User: How can a small helical binder grip a site that mixes exposed backbone, a few greasy side chains and several positive charges? The target is bacterial small ribosomal subunit protein uS9.

Target sequence: MSRIYATGKRKTAVAKVWLTKGSGKITVNGMSLDEWLGGHEALKLRVRLPLALTKMSESVDVVATTLGGGYSAQADALKHGISKALCAMDDNLRSVLKPHGLLTRDARVVERKKYGKHKARRSPQFSKR

Starting binder: MTIKELTDAANNSEGMSIKEQKALAREYIAAFGDSPKTYMGLTKEIGEDYLAYLEELEEEEQQ

Backbone model:
């Protein structure tokens, strides 16, 4: 049985995702999805969304690890990683996932979330870091 | 810091600068040492991926 591996990313959070043929088990950081997210039902739905859209919820098992950011960012990172792994498993699923924005990496979140204007309106070229 | 403390800090790191998060990721990686141990399903590898991703974000910010 081969595993399909992908990574997901959101803000500063990262997720490593492995898909295998299975019965719909989701394990994150050694816990079931319910154990990992407790009563945060909206976050559980975010994680399950790519599986629901592709009708794979009962066909695959997911094993993942996550780190960084907060639990909301991690749930989104996991959602992103599951979506990428589904496309690697079956590229026909891309047409279902892409319109929902589930394959887009948001690696530019830091730049977009930078509120502190350094006064110079057009001077991002200064390497002050 | 223990692996538990480092993991908890990483999971509450949204308010930290990227530089601070990179320091945390390095400590996380160091806490695992050279052995293939786990903590609540987490391994050294997710820390390495976290650090690498933070470095990517830092480079993108500079571009």

Model: It has to combine packing with well-placed polar groups. Initially, binder I46 lies across target strand residues V14, K16 and T65 to L67, while the loop after the binder's first helix hydrogen-bonds to target G69. All structures here are predicted, and each effect comes from scoring a modelled interface rather than from measurement. The best design so far serves as the reference.

User: What does E45L+I46L do in the binder's third helix?

Model: It is predicted to weaken binding greatly. In the reference, E45 rests against target K16 and I46 spans the strands, but the candidate has no reliable placement. Losing either the acid or isoleucine's shape could be responsible.

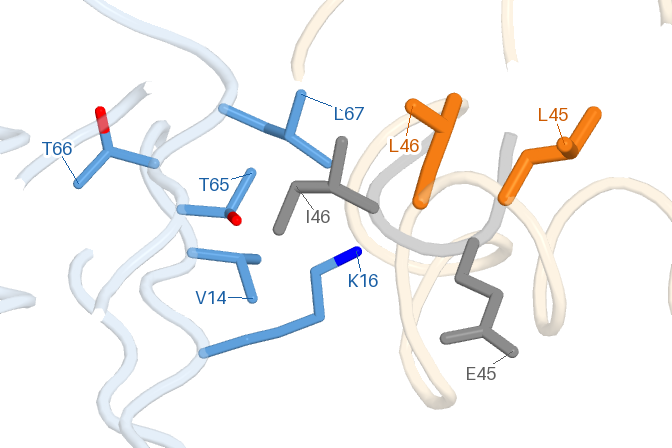
Binder swaps E45L+I46L near target V14, K16 and T65 to L67, with old side chains gray, new ones orange and target residues blue. Only one of the repeated predictions is pictured each time, with dashes for its possible hydrogen bonds; some don't hold up in repeat predictions, and the text doesn't count them.

User: And D49S+E56Y, along the same helix?

Model: The ranking is essentially unchanged, so the reference stays. Salt bridges to target K16 and K9 give way to glancing contacts, while binder Y53 gains a hydrogen bond to target R105. Either the bridges contribute little or that gain offsets them.

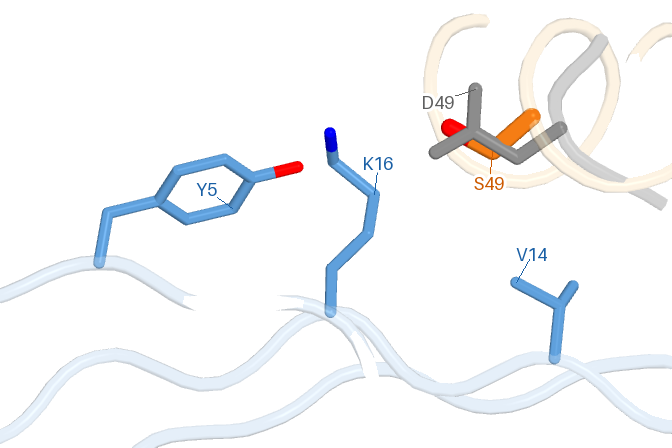
Binder swap D49S near target Y5, V14 and K16.

User: How does Y50W+E56Q fare?

Model: This candidate ranks higher and becomes the reference. Tryptophan keeps tyrosine's packing on target L67 and G68, reaches V14 and hydrogen-bonds to the T12 backbone, plausibly through its ring NH. Binder Q56 gives up the bridge to target K9. The larger ring looks helpful, though this pair cannot separate the effects.

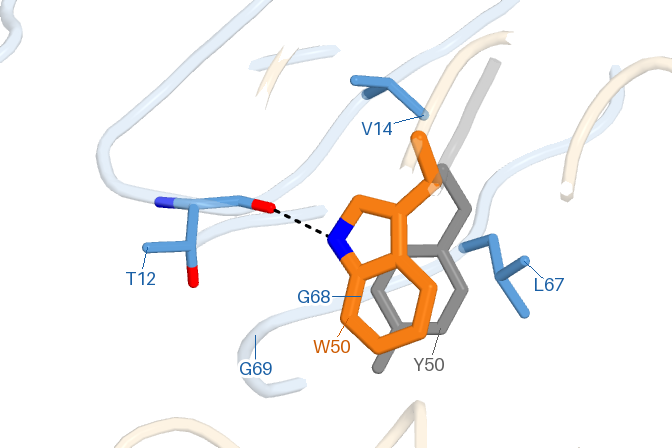
Binder swap Y50W beside target T12, V14, L67 and G68.

User: What about G15K+L57A?

Model: Predicted affinity decreases. Binder loop position 15 makes no lasting contact with either side chain, whereas shortening L57 in the third helix removes packing on target T12. That loss may explain it, although replacing a flexible glycine could also matter.

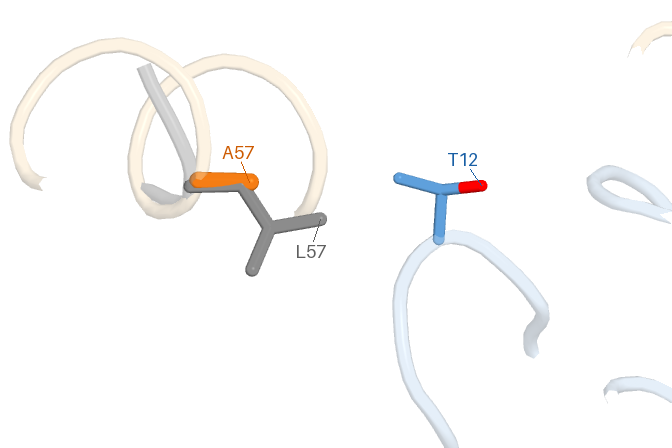
Binder swap L57A near target T12, with the old binder laid onto the new pose.

User: Does A9E, in the first helix, change anything?

Model: It ranks about level and is not kept. Neither alanine nor glutamate holds a contact with the target, so the added charge apparently finds no partner.

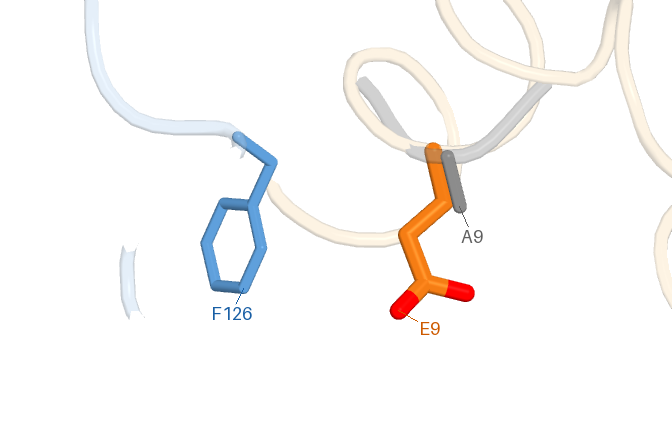
Binder swap A9E with target F126.

User: What happens with A10L+E14D?

Model: The candidate is far inferior by the score. Binder L10 still packs on target L67, but the shorter D14 loses the salt bridge that loop residue E14 makes with target K11 in the reference. The binder shifts, losing hydrogen bonds to target G68 and G30. Added bulk and reduced reach are both plausible causes.

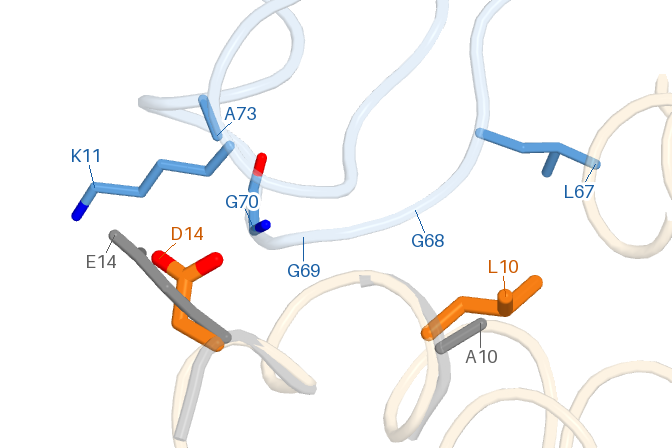
Binder swaps A10L+E14D near target K11 and L67 to G70, with the old binder laid onto the new pose.

User: And Y28F, in the second helix?

Model: It is predicted to strengthen binding and is carried forward. Both rings pack on target L67, so the contacts show no difference. Perhaps this greasy spot suits a ring with no hydroxyl to satisfy.

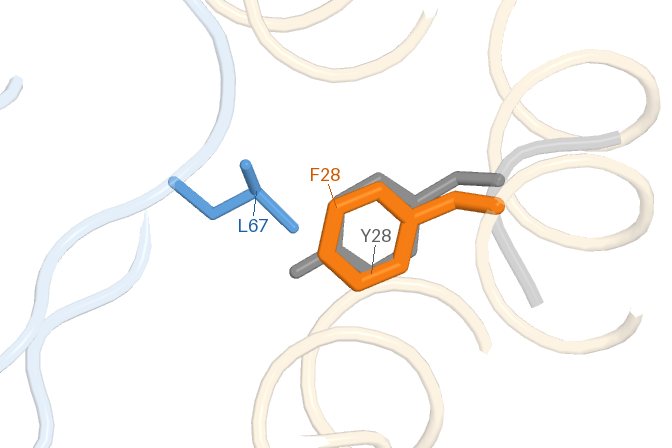
Binder swap Y28F beside target L67.

User: Where does G41A+Q62N land?

Model: It ranks higher, making it the new reference. Binder loop residue G41 only brushes target N29, G30 and T65, whereas alanine settles against N29. Position 62 stays clear of the target, so the added methyl is the likelier, though unproven, contributor.

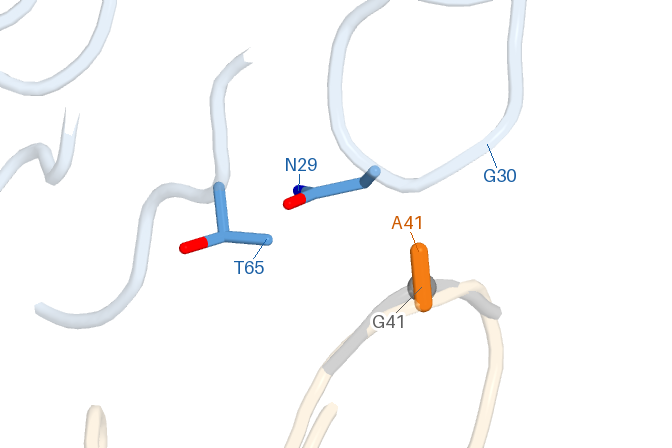
Binder swap G41A near target N29, G30 and T65.

User: What does E45M do?

Model: Predicted affinity decreases sharply. Methionine packs on target K16, which glutamate only grazes in this reference, but binder M40, A41 and L42 lose packing on target M31 and N29. A greasy side chain here may unsettle the neighbouring loop, which would also fit the candidate containing E45L.

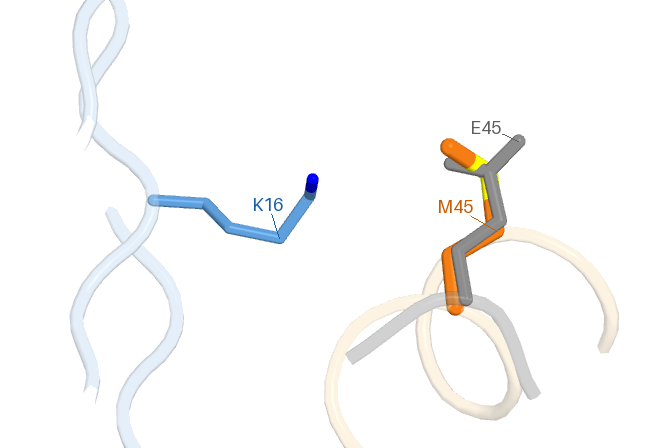
Binder swap E45M beside target K16.

User: How about E27Q+S35P?

Model: That candidate ranks far lower. Neither position, in the second helix and following loop, engages the target before or after. Yet binder M40 loses target M31, and L42 loses N29 and T65, suggesting an indirect effect on the loop's placement.

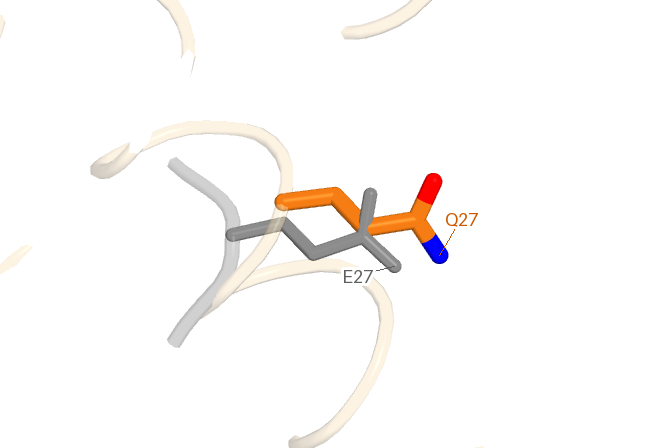
Binder swap E27Q, with no target residue close enough to draw.

User: What is the effect of E14V?

Model: It is predicted to weaken binding. Valine preserves packing on target G69 but cannot form the salt bridge to K11, so glutamate's charge probably matters here.

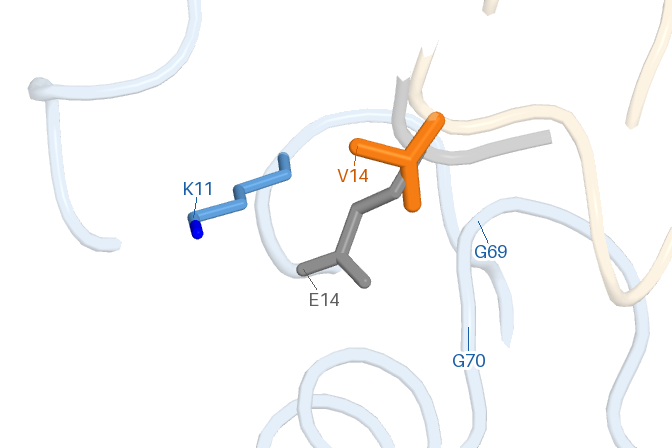
Binder swap E14V near target K11, G69 and G70.

User: And A41G+L42Q?

Model: It is inferior by the score. Binder Q42 keeps leucine's packing on target N29 and T65 and adds hydrogen bonds to N29 and the T66 backbone, while G41 gives up alanine's closer fit on N29. The new bonds may not repay the cost of stripping water from glutamine, or the lost methyl may dominate.

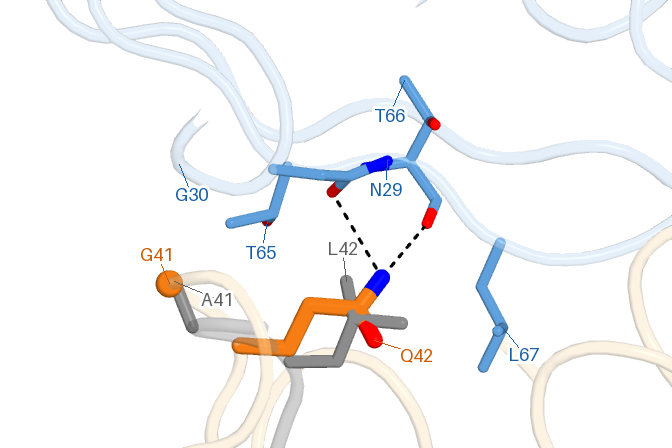
Binder swaps A41G+L42Q near target N29, G30 and T65 to L67.

User: What follows from A10I+Q21H?

Model: Predicted affinity decreases steeply. In the second helix, histidine retains glutamine's hydrogen bond and packing with target T12. Binder I10 reaches target G68 as well as L67, but positions 10 and 12 lose their backbone hydrogen bonds to G69. Bulk at position 10 may push this segment away, though H21 could contribute.

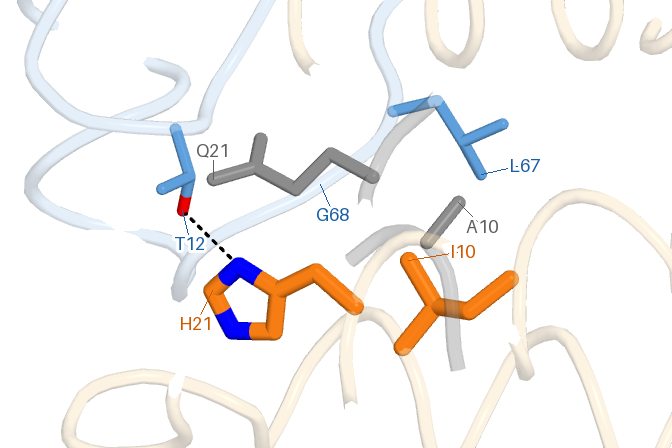
Binder swaps A10I+Q21H near target T12, L67 and G68.

User: How does A10L+E14D+I46D compare?

Model: It ranks much lower. Binder D46 trades isoleucine's broad strand packing for a salt bridge to target K16, probably a poor exchange. L10 loses alanine's backbone bond to target G69, and D14 bonds to the G70 backbone instead of bridging to K11. Since A10L+E14D also fares badly without it, I46D cannot take all the blame.

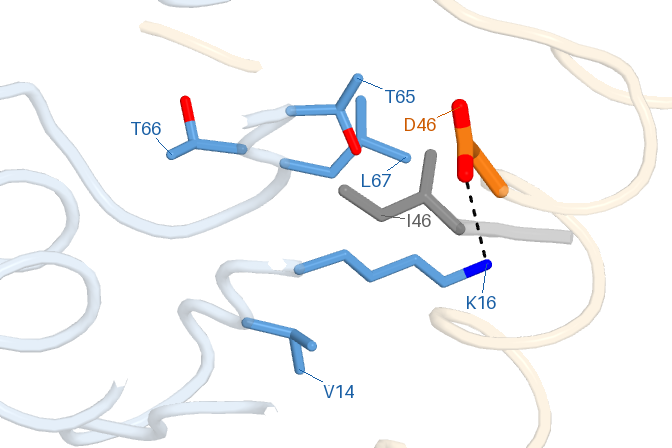
Binder swap I46D near target V14, K16 and T65 to L67.

User: What about W50Y?

Model: It is predicted to weaken binding substantially. Tyrosine still packs on target L67 and G68, but V14 packing and the T12 backbone bond disappear, and the binder shifts. This lone reversal supports tryptophan as the useful part of Y50W+E56Q.

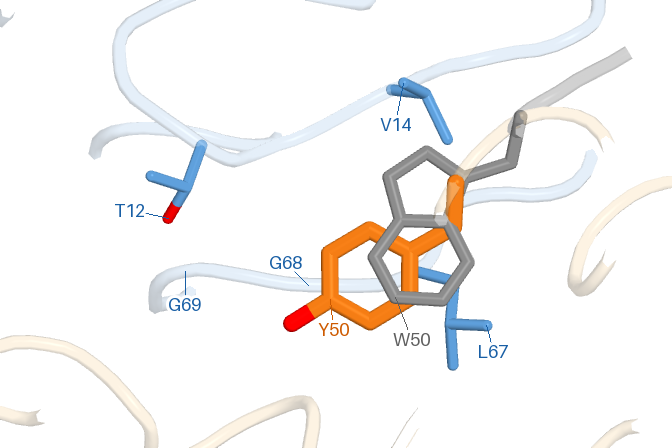
Binder swap W50Y beside target T12, V14, L67 and G68.

User: And E14L+A41L?

Model: The candidate ranks lower. Binder L14 packs on target K11 and G69 without the salt bridge. L41 contacts target G30 instead of N29, and binder L42 loses N29 too. A new hydrogen bond from binder N11 to the target G68 backbone apparently does not compensate.

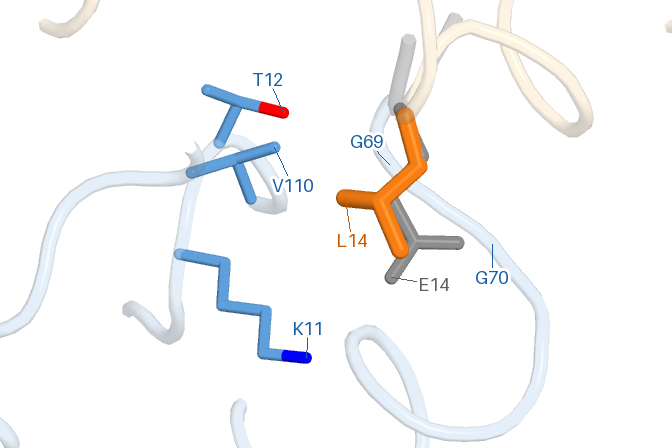
Binder swap E14L near target K11, T12, G69 and G70.

User: What does E27Q+S35P+K37I do?

Model: It is superior by the score and becomes the reference. None of these positions holds a target contact before or after, and the binder even loses A10's backbone bond to target G69 and L42's packing on N29. Because E27Q+S35P ranks far lower against the same reference, K37I makes the difference in this combination. The contacts do not explain why.

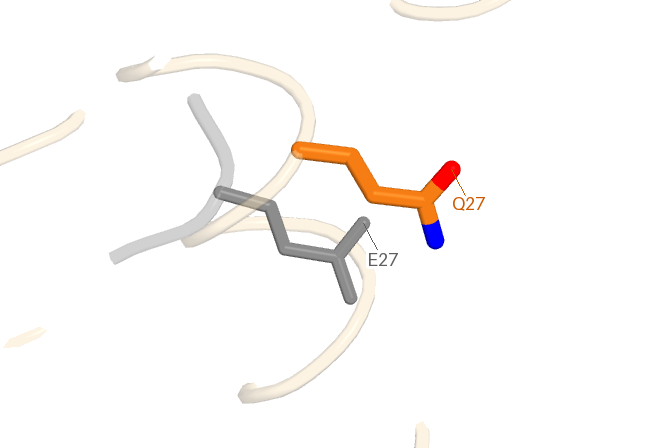
Binder swap E27Q, shown without target residues because none lies near enough.

User: Which design is best overall?

Model: That last candidate, which ranks far above the start and has a confidently predicted interface. It carries E27Q+Y28F+S35P+K37I+G41A+Y50W+E56Q+Q62N.

Final binder: MTIKELTDAANNSEGMSIKEQKALARQFIAAFGDPPITYMALTKEIGEDWLAYLEQLEEEENQ

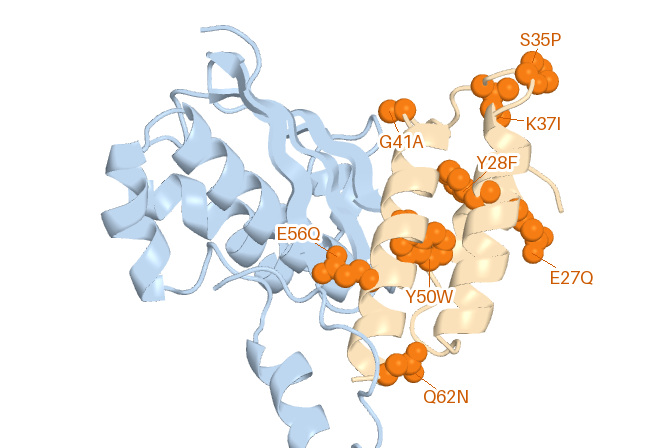
The final complex, with the target pale blue, the binder pale orange and side chains that differ from the start as orange spheres.

User: So what does this target want from a binder?

Model: The predictions favor a hydrophobic centre over target V14 and L67: tryptophan at binder position 50, which also bonds to the T12 backbone, phenylalanine at 28 and probably isoleucine at 46. Around it they favor glutamate at 14 to reach target K11, and glutamate over methionine at 45. Grouped swaps more tentatively support alanine at 10 and 41 and leucine at 42 and 57. Binder N12 and S13 bond to target G69, and Y53 to K11 and R105, though these positions are never varied.

The predictions discourage bulk at binder position 10, greasy replacements for E14 or E45, and E27Q+S35P without K37I. Charge seems useful only in particular places, since the binder can give up its bridges to target K9 and K16 with little net change.